# Fitting a nanobody to the helices of CheA

A glutamate projects from a helical face of the Desulfovibrio chemotaxis protein CheA, surrounded by leucines and other charged residues. This post follows mutations in a nanobody modelled against that face. However believable they look, all structures and binding effects here are computed, not measured.

The target: MQGNDEVRSLFEEESRERLAAIERGLLDLEKHGADADQAMIHGIFREAHSVKAGANLLGLKSIESLAHKLENVLEMIRRGELTPTGRIVSILLEGLDALQDLLEDLDGSESRDISRPLERLARVESLRR

The starting nanobody: QVQLQESGGGLVQAGGSLRLSCAASGNISSIRSMGWYRQAPGKEREFVASITRLGVTDYADSVKGRFTISRDNAKNTVYLQMNSLKPEDTAVYYCAVSSGRRLTSVSEADYWGQGTQVTVSS

Structure prediction before any mutation:
Amino acid sequence: MQGNDEVRSLFEEESRERLAAIERGLLDLEKHGADADQAMIHGIFREAHSVKAGANLLGLKSIESLAHKLENVLEMIRRGELTPTGRIVSILLEGLDALQDLLEDLDGSESRDISRPLERLARVESLRR
Amino acid sequence: QVQLQESGGGLVQAGGSLRLSCAASGNISSIRSMGWYRQAPGKEREFVASITRLGVTDYADSVKGRFTISRDNAKNTVYLQMNSLKPEDTAVYYCAVSSGRRLTSVSEADYWGQGTQVTVSS
């Protein structure tokens, strides 16, 4: 359907822009660590949330799951519950790479193996037990 | 292994423009950032500009506003548009790529091109 293709194309374009904003923020976070700007952290959290919400509306469960894990880790950083070390930022960036790979082929996204980035992000989420 | 092919260097008068190109080939799937460095005679190689797969750019202060980096992911090619050139821009310009996202120090580059000479006459 043309309408569905147009909605998916808009999601792809908007999400690519949101991922670029998240990447810029993550590179800044890597540079500044615990001294990173809280407004910037809030911004990239909101970008991840928006990608998750759009993926949910379109039934794109793999994209939604990755965006949700990114969102959760960013939330922990925002709350001061997790220090954004170079290792943690690297794991977030790997998740972002996986999201970009899914966005580049939405039709194939639900069958692509994303178990590794999901597992690495889940391990980061568990660091506060 | 990655191969980098630079082109576009040359001689230009101050105030002029040049556009450099660098095409990457080989095992390019791991490349996350591409960039340009330069080395003037008797000086150390220095960062000029970089761009990530997602299009996030960074520039050295000395070129900001005059140089623009861009990339064509389908062609695995990075470009450097150099405007308002000054004699102090004279150098060999090197293309570099990295599997990392930070490409601002020489140690962050994984592969280098052979370089292309840019000479800006007064």

Numbering runs sequentially along each chain, with no antibody scheme. The glutamate is target E23, which meets the nanobody's CDR2 and CDR3 loops. Every mutation is in the nanobody, and each design is compared with the template, the best design so far. Mutations carry forward only when a design becomes the template.

## I28T and L54A

What happens when I28, which has no steady contact, becomes threonine, and L54, nestled against target L19, A20, E23, L96 and Q100, becomes alanine?

Predicted affinity holds about level. A54 touches only E23, while binder R101 stops resting against that glutamate. Binder N73 gains a hydrogen bond to target E104, which may offset the lost packing.

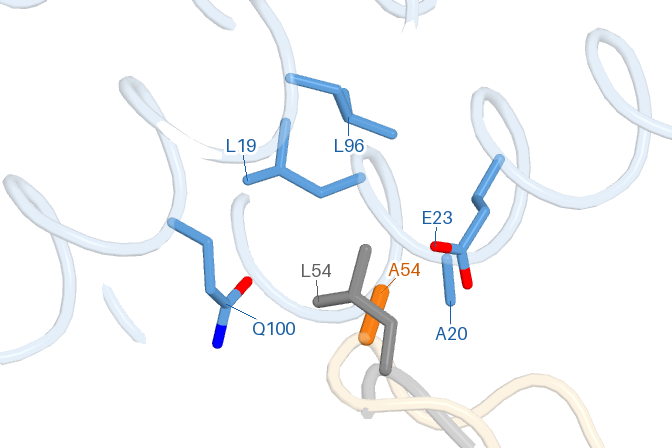
L54A beside target L19, A20, E23, L96 and Q100, with the old side chain gray, the new one orange and target residues blue. Dashes in these pictures mark polar contacts in a single prediction; a bond that most other predictions lack is treated as absent in the text.

## L54V and R101E

Binder R101 forms salt bridges with target E23 and D97 and hydrogen-bonds to the L93 backbone. How does glutamate fare there, with valine replacing L54 against target L19 and L96?

Computed binding goes down, and no reliable pose emerges. A negative charge between acidic residues is a likely cause, though the shorter valine may contribute.

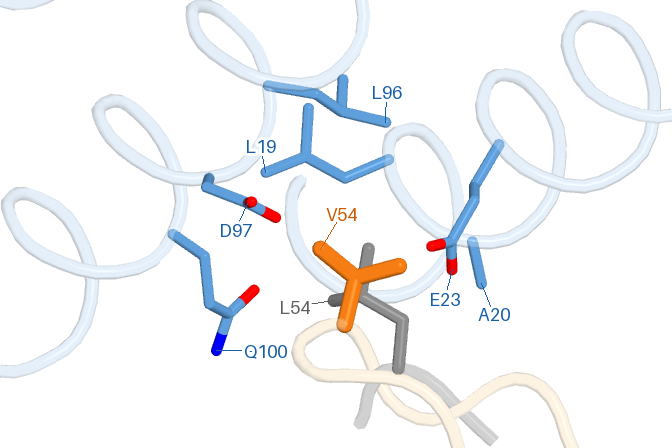
L54V near target L19, A20, E23, L96 and Q100.

## T52I and V56R

In CDR2, T52 hydrogen-bonds to target E23, and V56 lies against A20, E23 and R24. What do isoleucine and arginine do in their places?

The design ranks lower, and its placement is uncertain. Isoleucine lacks threonine's hydroxyl, and arginine brings positive charge toward target R24, so either could be responsible.

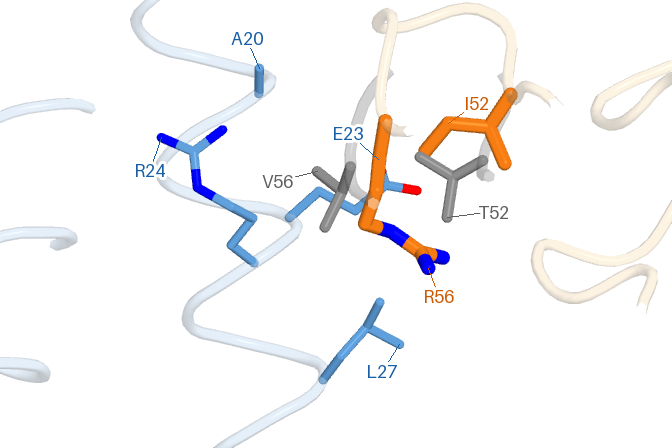
V56R and T52I with target A20, E23, R24 and L27.

## V56Y

What if that same valine, beside target A20, E23 and R24, becomes tyrosine?

Predicted affinity rises, making this the template. Y56 lies against target E23, R24 and L27 and hydrogen-bonds to D28. Its ring probably covers more of the helix while carrying a hydroxyl to a carboxylate beyond valine's reach.

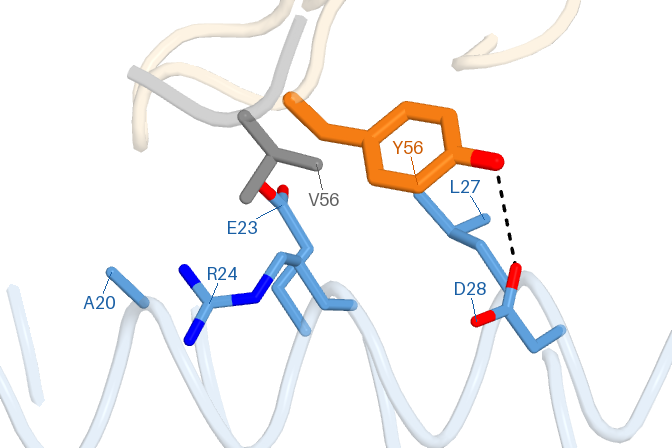
V56Y with target A20, E23, R24, L27 and D28.

## D58E

Binder D58 has no lasting contact in this template. Does a longer acidic side chain matter?

Computed binding barely moves. E58 forms a salt bridge with target K31, but competition from water may leave that pairing worth little.

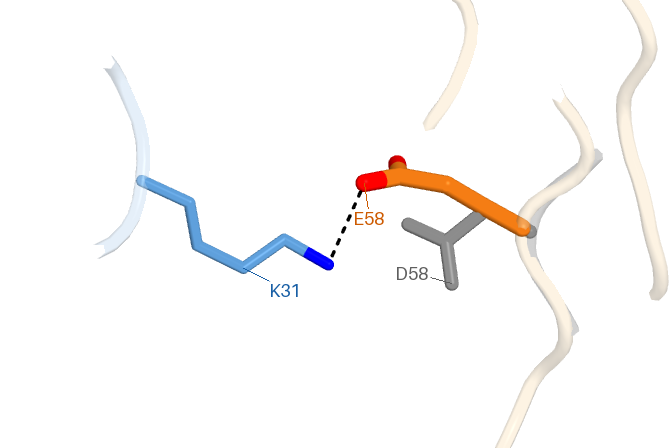
D58E beside target K31.

## R53Y and Y56F

Binder R53 touches target Q100 and forms salt bridges with D101 and E104, while binder Y56 hydrogen-bonds to D28. What follows when they become tyrosine and phenylalanine?

Predicted affinity falls sharply, with no dependable pose. The loss of R53's charge, Y56's hydroxyl or both could explain it.

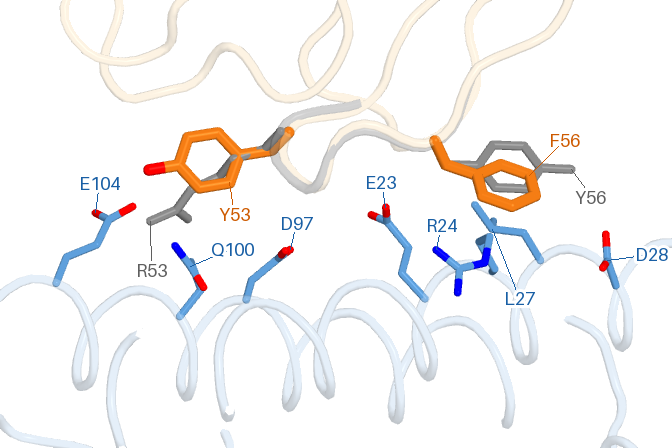
Y56F and R53Y laid onto the earlier pose, near target E23, R24, L27, D28, Q100 and E104.

## R53P and Y56E

How about proline for the arginine facing target D101 and E104, and glutamate for the tyrosine on R24 and L27?

This design ranks far lower and cannot be placed with confidence. Proline removes the charge and may distort CDR2, while glutamate could be repelled by target E23 and D28.

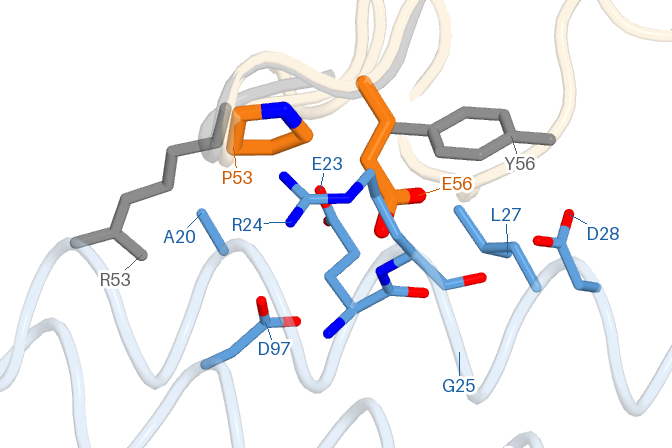
Y56E and R53P overlaid on the earlier pose, near target E23, R24, L27, D28 and D97.

## R53M and L54R

Suppose the arginine moves one position along. What happens with methionine facing target D101 and E104, and arginine taking leucine's place against L19, E23, L96 and Q100?

Computed binding drops steeply, leaving no trustworthy pose. Methionine cannot form salt bridges, and a charged side chain probably sits poorly among the target's leucines.

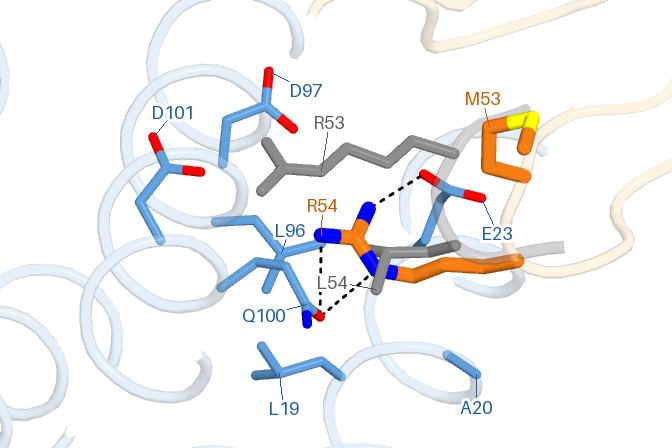
L54R and R53M with target L19, E23, L96, D97, Q100 and D101.

## M34R

M34, in CDR1, makes no consistent contact with CheA. Does arginine there change anything?

The ranking is essentially unchanged. R34 also finds no steady partner, so its charge is probably too remote to count.

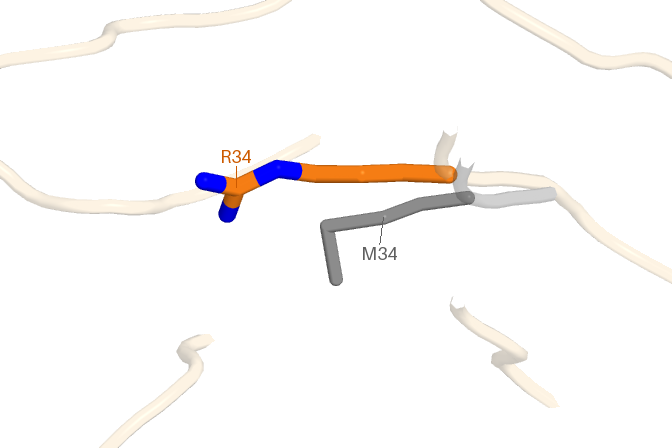
M34R, with no target residue close enough to draw.

## Y56S and R102D

Binder Y56 touches target E23, R24, L27 and D28, and CDR3's R102 forms a salt bridge with E30. What comes of serine and aspartate in their places?

Predicted affinity stays about the same, but the nanobody shifts. S56 hydrogen-bonds to target E23, and D102 has no stable contact. Binder R101 trades its salt bridges with E23 and D97 for E30, while binder R32 picks up E23 and L93. The rearranged arginines may compensate for what is lost.

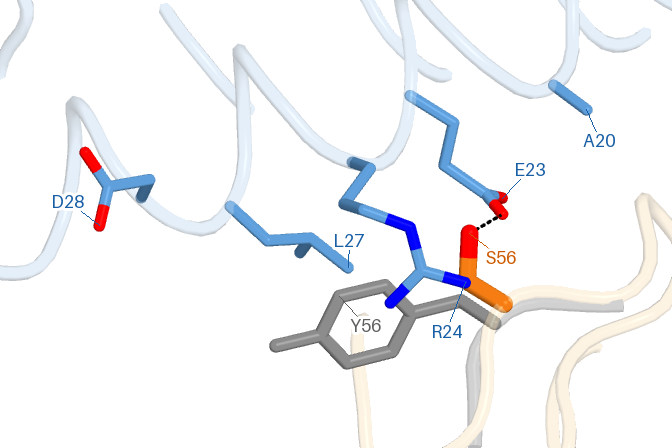
Y56S with target A20, E23, R24, L27 and D28.

## I28T and R101Y

Binder I28 still has no regular partner, while R101 pairs with target E23 and D97 and leans on L27 and L93. How do threonine and tyrosine compare?

Computed binding goes up, and both mutations join the template. Y101 rests against target L93 and D97 and hydrogen-bonds to the L93 backbone, while binder R53 gains a salt bridge with D97. The ring may suit this partly nonpolar surface and free D97 for R53. T28 makes no steady contact, so R101Y is the likelier cause, although it is not tested alone.

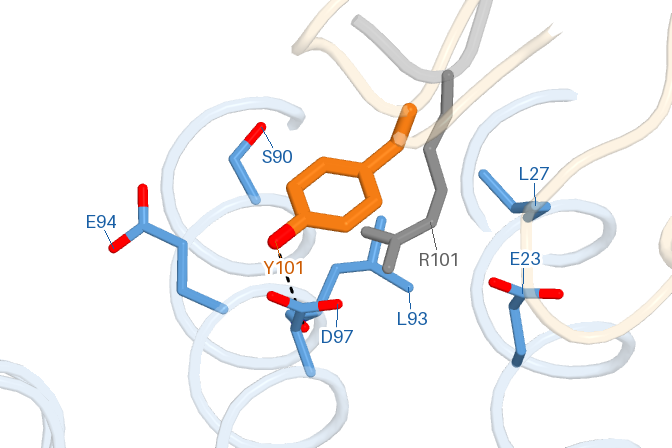
R101Y with target E23, L27, S90, L93, E94 and D97.

## R53G and R102Y

Binder R53 now pairs with target D97, D101 and E104, and binder R102 engages E30 and S90. What if they become glycine and tyrosine?

Predicted affinity decreases greatly, and the pose is unresolved. Both mutations strip positive charge from an interface with an acidic surface, which seems the simplest explanation. Glycine may also loosen CDR2.

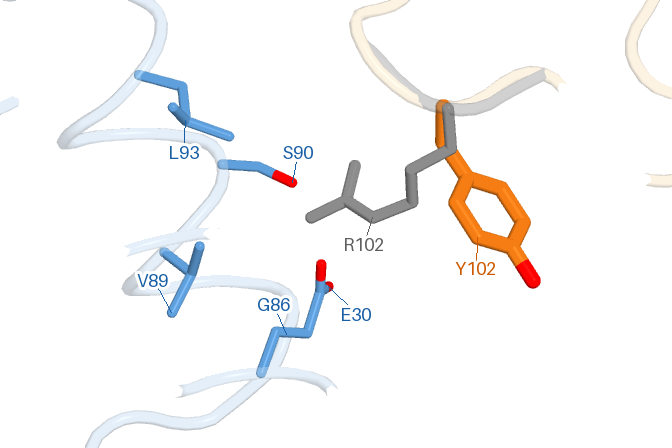
R102Y laid onto the earlier pose, with target E30, G86, V89, S90 and L93.

## S99D

S99 sits in CDR3 without a persistent target contact. What does a negative charge do here?

The design ranks about level with the template. D99 has no steady contact either, presumably staying clear of the target's acids.

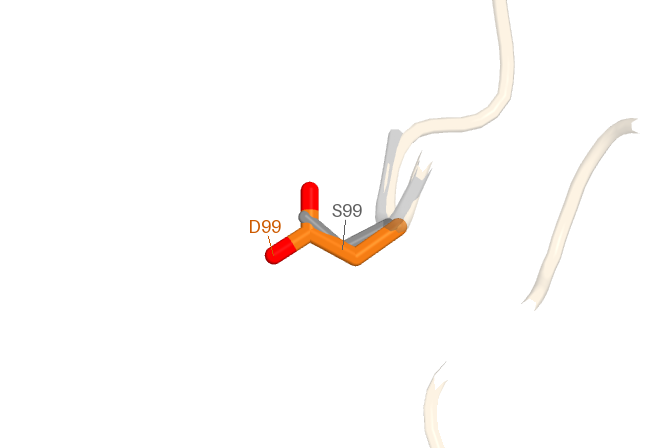
S99D, with no target residue near enough to show.

## T52S and L54N

Binder T52 hydrogen-bonds to target E23, and L54 fits against L19, E23, L96 and Q100. How do serine and asparagine fare?

Computed binding goes down a long way. S52 keeps the bond to E23, and N54 touches A20 and hydrogen-bonds to E23 and Q100. However, contact with target L19 and L96 disappears, as does binder Y101's bond to the L93 backbone.

Since alanine is tolerated at position 54 in an earlier design, lost packing alone seems insufficient. Pulling a polar amide out of water may cost more than its new bonds repay, though T52S could share the blame.

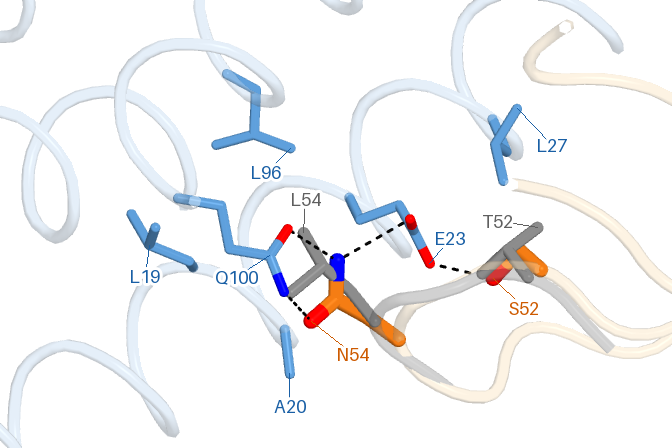
L54N and T52S with target L19, A20, E23, L27, L96 and Q100.

## M34R and D58P

Binder M34 still lacks a steady contact, while D58 forms a salt bridge with target K31 in this template. What do arginine and proline do together?

Predicted affinity increases, and this becomes the template. Neither new residue holds a target contact. Binder R53 gains a hydrogen bond to the target's D97 backbone, and Y101 loses its bond to L93.

These contacts do not clearly explain the gain. M34R alone is neutral on an earlier template, which points to D58P or the combination, perhaps through proline stiffening the end of CDR2.

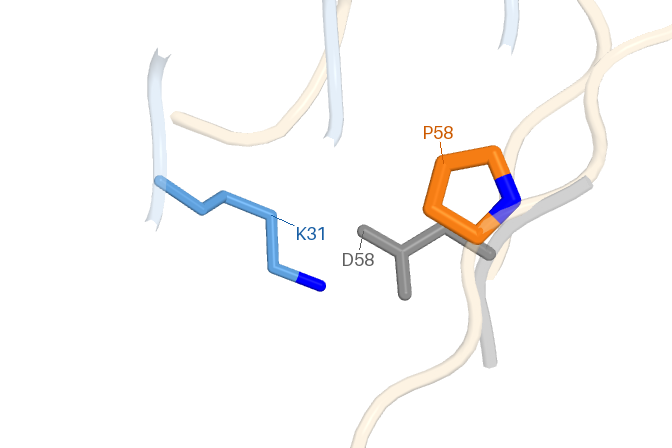
D58P beside target K31.

## I28T, M34R, V56Y, D58P and R101Y together

The best design overall: QVQLQESGGGLVQAGGSLRLSCAASGNTSSIRSRGWYRQAPGKEREFVASITRLGYTPYADSVKGRFTISRDNAKNTVYLQMNSLKPEDTAVYYCAVSSGYRLTSVSEADYWGQGTQVTVSS

It ranks far higher than the starting nanobody, and its interface is predicted with moderate confidence.

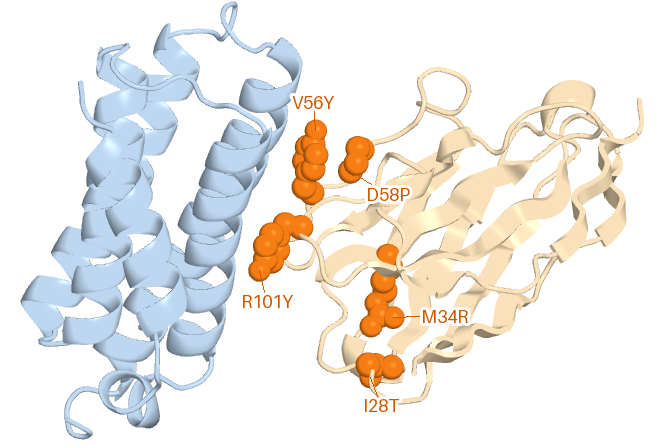
The final complex, with the target pale blue, the nanobody pale orange and side chains that differ from the start as orange spheres.

## What CheA wants from a binder

The predictions favor arginines facing the target's acids: binder R53 at D97, D101 and E104, R32 at D97, and R102 at E30. Every design replacing R53 ranks far lower, though each carries a second mutation. R102 appears more negotiable.

Around target E23, they favor a hydrogen-bonding threonine at binder position 52 and a nonpolar residue at 54, where leucine reaches target L19 and L96. Tyrosine suits position 56, covering target R24 and L27 and bonding to D28, and appears to suit 101, against L93. Proline at 58 may help indirectly, whereas a salt bridge to target K31 seems to add little.

The paired mutations suggest avoiding polar or charged residues at binder position 54, either charge at 56, and an acid at 101. Extra hydrogen bonds and salt bridges do not by themselves raise predicted affinity.